Nanobody design against a putative transcriptional regulator from Bacillales

The site on this target, a putative transcriptional regulator from Bacillales, posed a problem of mixed chemistry. Acidic side chains, which give up water at a cost and need polar partners, lay beside hydrophobic ones that are better buried. A binder had to accommodate both across a patch of helices and loops. Nothing was tested in the laboratory: all structures and changes in binding are model predictions.

Target sequence, possibly a single domain: MSAPAHKYDVFQAIADPTRRQLLELLGDQELSVTAISSHFPMTRTAVSKHLRILTEAGLLTERKVGRETRYRLKADPLLELKKWLEYYERFWENKLSALKRYVEAEDKAVEERGR

Starting nanobody: EVQLQASGGGLVQAGGSLRLSCAASGRTSSILATAWFRQAPGKEREFVTAILGLTGLRSYTDSVKGRFTISRDNAKNTVYLEMNSLKPEDTAVYYCATRVSFKGIRIDSVEAYDYWGQGTQVTVSS

This is the structural model for those sequences.
Amino acid sequence: MSAPAHKYDVFQAIADPTRRQLLELLGDQELSVTAISSHFPMTRTAVSKHLRILTEAGLLTERKVGRETRYRLKADPLLELKKWLEYYERFWENKLSALKRYVEAEDKAVEERGR
Amino acid sequence: EVQLQASGGGLVQAGGSLRLSCAASGRTSSILATAWFRQAPGKEREFVTAILGLTGLRSYTDSVKGRFTISRDNAKNTVYLEMNSLKPEDTAVYYCATRVSFKGIRIDSVEAYDYWGQGTQVTVSS
């Protein structure tokens, strides 16, 4: 029995450094497995395995062109990562926001003294 | 906008080495990729290598794999090309270029790049 491979969450999919490189390489390009593989020091089979994982996480779309399959980034699932990071943003945003407010208040005080 | 200064070219014997530098200034935070292209006399400008801005993925044209290494020093906003085991066929003007926008164009295409440095001549004698 094959494991149900229909669900890879986006966090699992991007945990691997190679898959993060694959996503950046694709960016706004549409590439075949052969074209993608030319950028990596691994077999075409290894690249295809990574592409399958990314596709099953919803991060890629496939399009058949003749005998080739071409892949393109689908960024929609990355919104889950954005929302996840936004929850944790408070741990450093408050420090940056406080610094920003201090700088802005200092600039305003200088302007008022110059009147 | 981004300004690029390429340097480090010269004359070297076959089998020798050179290190090229591409120093970037201006809005360097916008750089999505940096690449080296080269142009031999009478030929079109051809892709040599690129380094992607987010992950640092390095890509090389087949003829230079194992001999050339691209690297980046973010503190200096400088990309380097280490060229080893040089061959007369590597003789060309080398250009660095940066990509700052997505265009739907492959990273090994001249049209993918927005800003270009002045060329630096590399001459490999037999």

Numbering runs sequentially along each chain, not by an antibody scheme. At the start, the nanobody's CDR2 lay against the target's helical R20, Q21, E24, L25 and H39 and reached F40, while CDR3 met the loop residues D28 and L31 and also touched H39. Mutated residues are always the nanobody's, and their partners the target's. Each round was compared with the baseline, the best design up to then.

Round 1. S59Y+R106S+I107V changed CDR2's S59, which hydrogen-bonded to H39, and CDR3's R106 and I107, which rested on L31 and H39. The variant was predicted to bind much more weakly. It could not be placed reliably, so its contacts were unknown; disturbing H39 from both loops at once may have been costly.

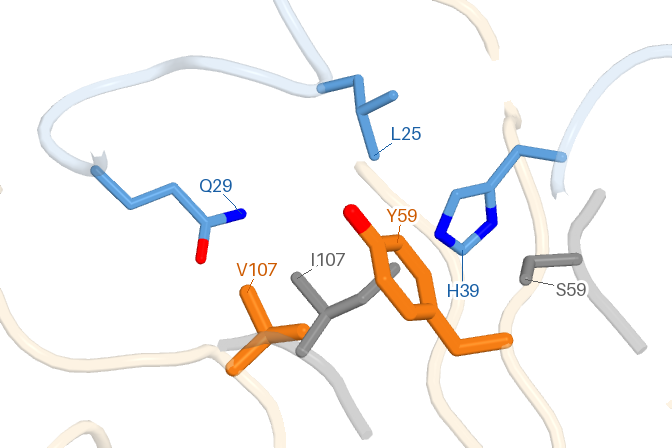
S59Y and I107V near L25, Q29 and H39, with old side chains gray, new ones orange and target residues blue. Only one of the repeated predictions is pictured each time, with dashes for its possible hydrogen bonds; the discussion ignores those that don't recur across predictions.

Round 2. L52A+L57I+F102Y altered CDR2's L52, against E24 and L25, and L57, against Q21, L25 and F40, along with CDR3's F102, against D28. Predicted binding fell sharply. No dependable pose emerged, but shortening one leucine and moving the other's branch point plausibly spoiled the cover over L25.

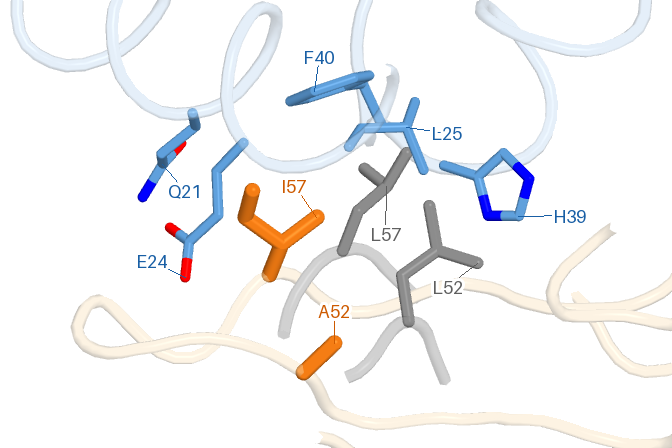
L57I and L52A with target Q21, E24, L25, H39 and F40.

Round 3. L32M+G56S+I107T replaced L32 in CDR1 and G56 in CDR2, both just grazing E24, and I107, which lay on H39. Predicted binding was essentially unchanged, and the baseline stayed. M32 and S56 remained peripheral, and T107 only brushed Q29. The hydrogen bonds from S59 to H39 and from framework K65 to the S38 backbone disappeared, while F102 gained contact with G27. Those bonds were apparently dispensable in this combination.

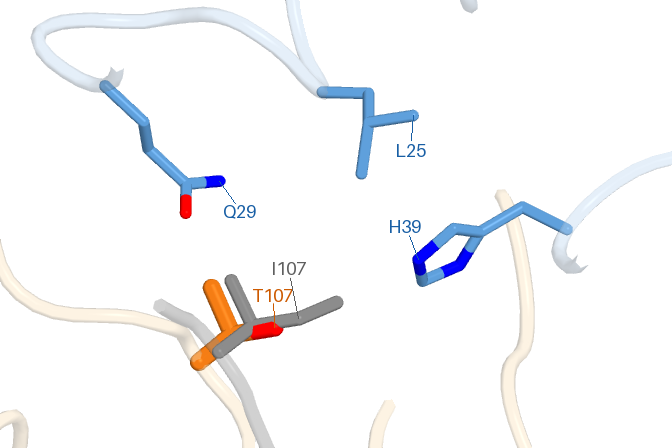
I107T beside target L25, Q29 and H39.

Round 4. L57I+G104A changed the leucine covering Q21, L25 and F40 and a CDR3 glycine whose backbone hydrogen-bonded to D28. The pair was predicted to bind far more weakly, with no trustworthy pose. Isoleucine branches closer to the backbone than leucine, and alanine restricts a turn more than glycine; either could have hurt the fit.

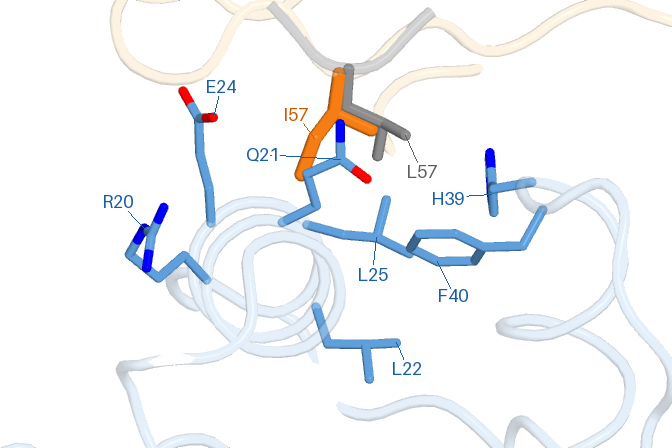
L57I, laid onto the earlier design's pose, with target Q21, L25, F40 and their neighbors.

Round 5. L52F+L57I+I105L involved both leucines on L25 and CDR3's I105, which skimmed Q29. This variant was predicted to bind more weakly, and its position was uncertain. Every design with L57I had lost ground, casting suspicion on that mutation, although it never appeared alone.

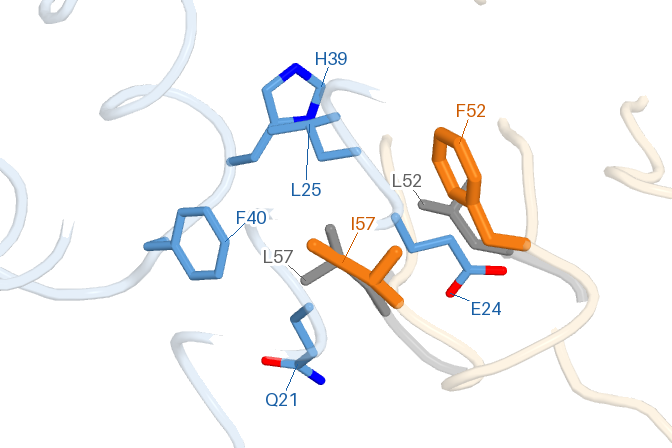
L57I and L52F among target Q21, E24, L25, H39 and F40.

Round 6. T55K+S59T changed CDR2's T55, which sat against R20, Q21 and E24 and hydrogen-bonded to E24 through backbone and side chain, plus S59 at H39. Much weaker binding was predicted. The model settled on no clear arrangement. Lysine might seem suited to E24, but it lacks threonine's short-reach hydroxyl and may have brought positive charge too near R20.

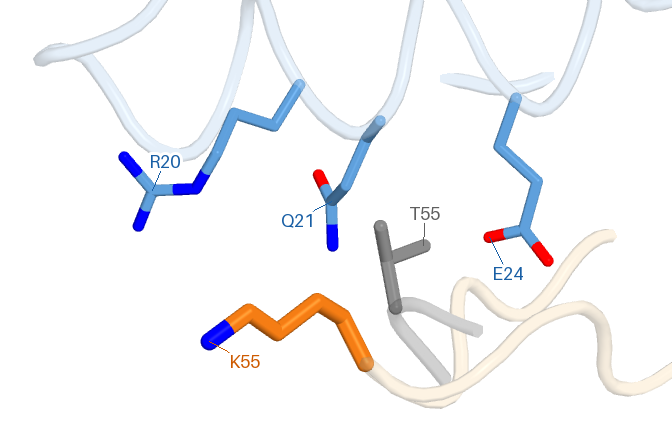
T55K, overlaid on the earlier design's pose, with target R20, Q21 and E24.

Round 7. R99E+R106D reversed the charges of CDR3's R99, salt-bridged to D28, and R106, lying against L31. The result was expected to bind far more weakly. Its pose was unresolved, but a glutamate in place of D28's partner would likely turn attraction into repulsion.

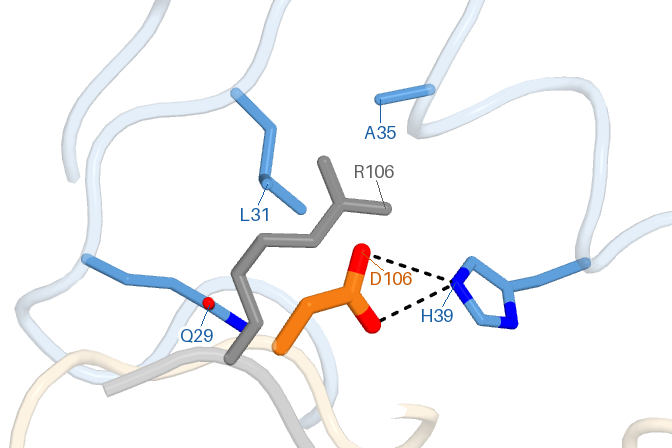
R106D near target Q29, L31, A35 and H39.

Round 8. R99K+F102R changed the arginine paired with D28 and the phenylalanine resting against it. The variant was predicted to bind more tightly and became the baseline. K99 kept the salt bridge, R102 lay against D28, and G104 gained a backbone-to-backbone hydrogen bond with it. Extra positive charge probably suited the aspartate better than an aromatic ring, though the two mutations' effects were not separated.

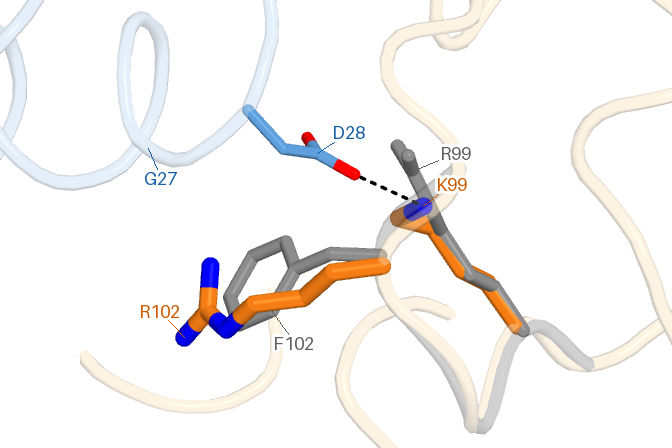
F102R and R99K at target G27 and D28.

Round 9. L52V+S59G shortened the side chains touching E24 and L25 and bonding to H39. Against the new baseline, predicted binding was much weaker. No reliable complex was obtained. Valine may have fallen short of L25, while glycine removed a hydroxyl and could have loosened CDR2.

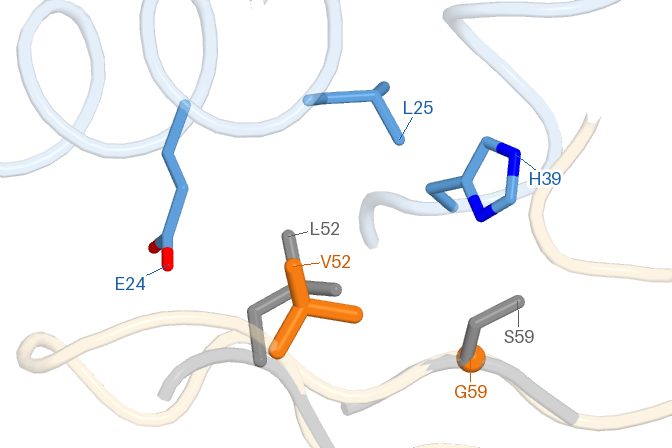
L52V and S59G, superimposed on the earlier design's pose, with target E24, L25 and H39.

Round 10. G53A+R102F+K103N altered CDR2's G53, backbone-bonded to E24, and CDR3's R102 and K103, which met D28 through packing and a backbone hydrogen bond, respectively. The model predicted far weaker binding. All these contacts survived, so they did not explain the drop. Removing two positive charges near D28 was a plausible cause.

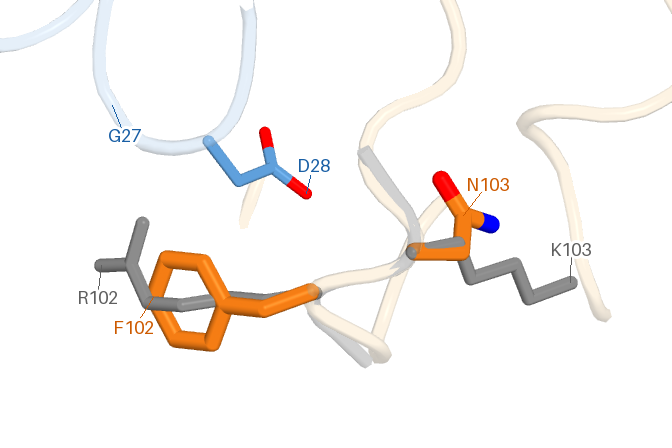
R102F and K103N beside target G27 and D28.

Round 11. L52W+L54E+T55Y replaced three CDR2 residues around E24: L52, which also touched L25; L54, which leaned on E24 and bonded to it through the backbone; and the hydrogen-bonding T55. Predicted binding weakened greatly, leaving the pose undetermined. Two large rings may have crowded the helix, and the added acid may have repelled E24.

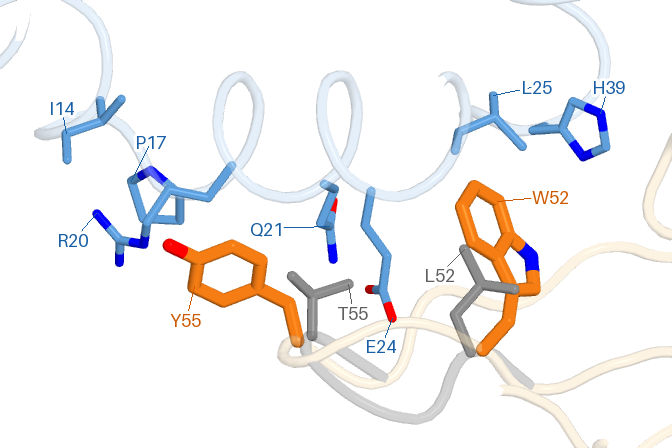
T55Y and L52W, placed on the earlier design's pose, with target R20, Q21, E24, L25 and surrounding residues.

Round 12. L52K+L54D+I107V put charges in place of two leucines touching E24 and trimmed the isoleucine on H39. This combination was predicted to bind much more weakly and could not be positioned with confidence. Lysine likely made a poor cover for hydrophobic L25, and aspartate a poor neighbor for E24.

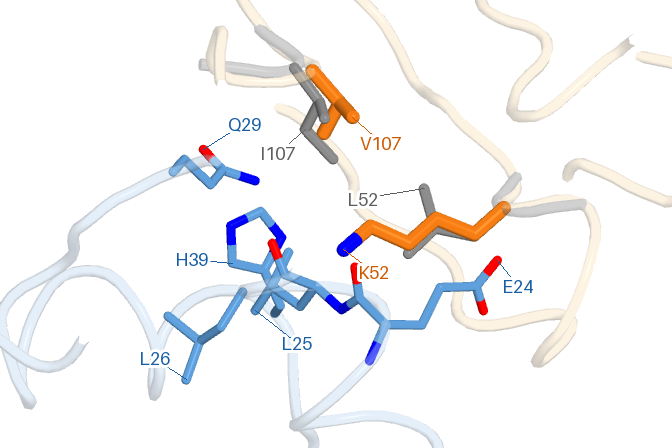
L52K and I107V, mapped onto the earlier design's pose, near target E24, L25, Q29 and H39.

Round 13. L52S+I107T made polar the side chains resting on E24 and L25 and on H39. Again the prediction was for far weaker binding. In a shifted pose, S52 hydrogen-bonded to E24 and the T55 backbone to Q21, but G53, L54 and T55 lost their backbone bonds to E24, and T107 had no lasting contact. Because I107T was tolerated in round 3, albeit in another background, L52S was the likelier cause. The leucine may have held CDR2 in register.

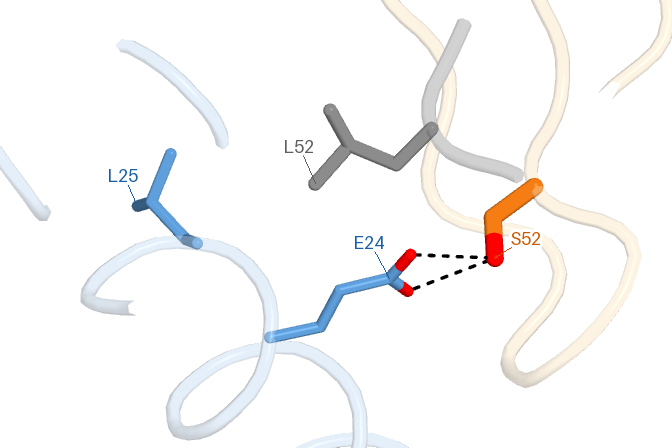
L52S with target E24 and L25.

Round 14. L32M+L52S+S59Y changed L32 at the fringe of E24, L52 on E24 and L25, and S59 at H39. The variant was expected to bind much more weakly. Its placement was unclear, but L32M had been tolerated before, which pointed toward lost cover over L25 or tyrosine's bulk at H39.

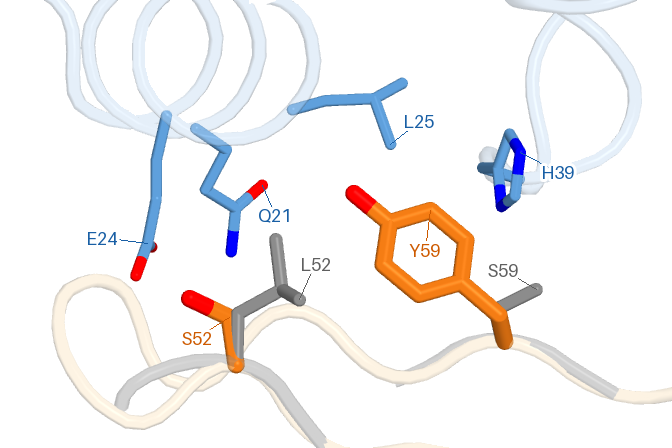
S59Y and L52S, laid over the earlier design's pose, with target Q21, E24, L25 and H39.

Round 15. T55N+S59Y replaced the small hydroxyl residues bonded to E24 and H39. A steep loss in binding was predicted, without a credible pose. Asparagine can donate hydrogen bonds but perhaps could not match threonine's geometry; S59Y could equally have been responsible.

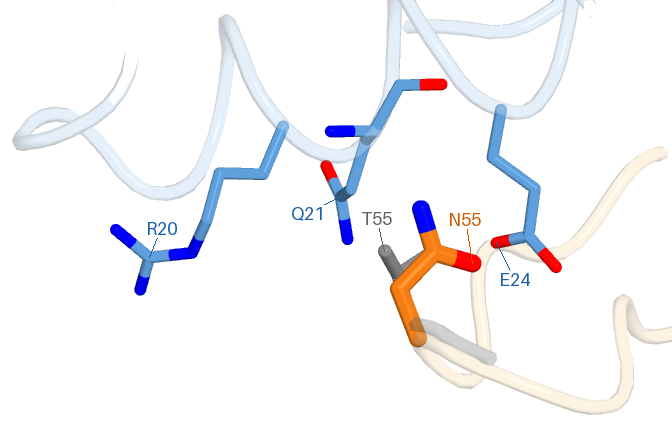
T55N, set on the earlier design's pose, with target R20, Q21 and E24.

Round 16. R102K+I107L made conservative swaps in the CDR3 residues lying on D28 and H39. The pair was predicted to bind far more weakly. K102 only grazed D28, and L107 merely brushed L25 and Q29. Also lost were R106's contact with L31, the K65 bond to S38 and G104's backbone-to-backbone bond with D28. With charge unchanged, side-chain shape seemed to matter for seating CDR3.

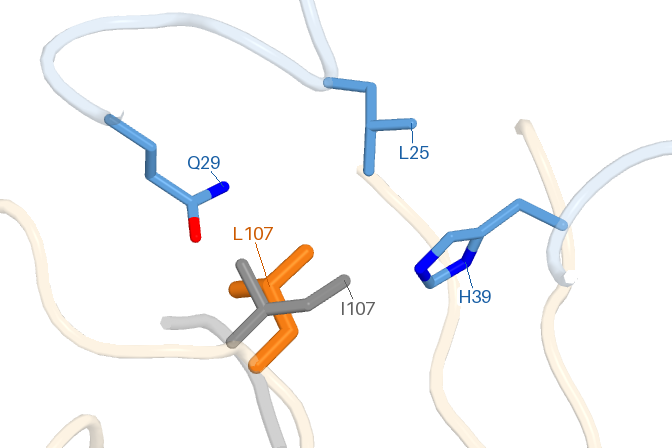
I107L near target L25, Q29 and H39.

Round 17. G53A+I105K+D108T changed G53, backbone-bonded to E24, and CDR3's I105, lightly touching D28 and Q29, and D108, which had no stable partner. Tighter binding was predicted, and all three mutations were kept. A53 retained its bond, K105 stayed peripheral, and T108 just reached H39. These small differences explained little, but adding a base and removing an acid may have improved attraction to the acidic site. G53A, also present in round 10, could not be credited separately.

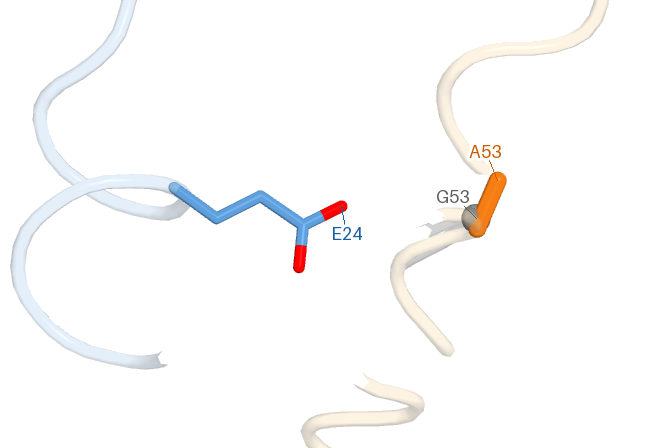
G53A beside target E24.

The best design came from round 17 and carried G53A+R99K+F102R+I105K+D108T. It was predicted to bind far more tightly than the start, with moderate confidence in the modelled interface. There, I107 lay against both L25 and H39 and hydrogen-bonded to Q29 through its backbone.

Final nanobody: EVQLQASGGGLVQAGGSLRLSCAASGRTSSILATAWFRQAPGKEREFVTAILALTGLRSYTDSVKGRFTISRDNAKNTVYLEMNSLKPEDTAVYYCATKVSRKGKRITSVEAYDYWGQGTQVTVSS

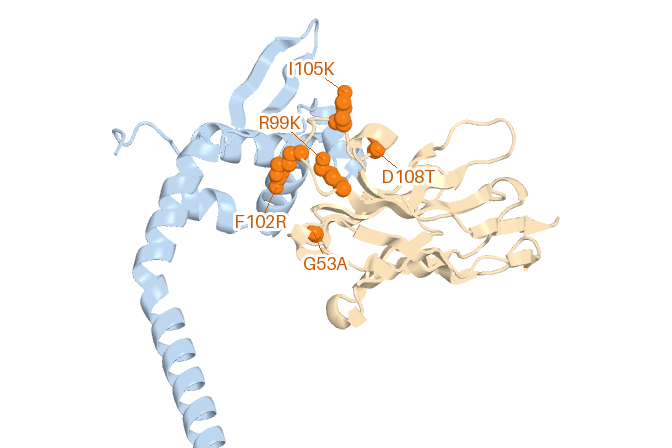
The final complex, with the target pale blue, the nanobody pale orange and side chains differing from the start as orange spheres.

The predictions favored a binder that kept its CDR2 fit and brought positive charge toward the target's D28. On the helix, that meant leucines at binder positions 52 and 57 over target L25, the backbone of 53 to 55 bonded to target E24, and threonine at 55. In CDR3, it meant lysine at 99, arginine at 102, basic residues at 103 and 105, glycine at 104 and a neutral residue at 108. Around target H39, a small serine at 59 and isoleucine at 107 were the safest choices, although threonine at 107 was tolerated once. The predictions disfavored new acids near E24 or D28, bulky rings in CDR2, and any tested replacement of L52 or L57. Since every round combined mutations, these preferences are inferences rather than isolated effects.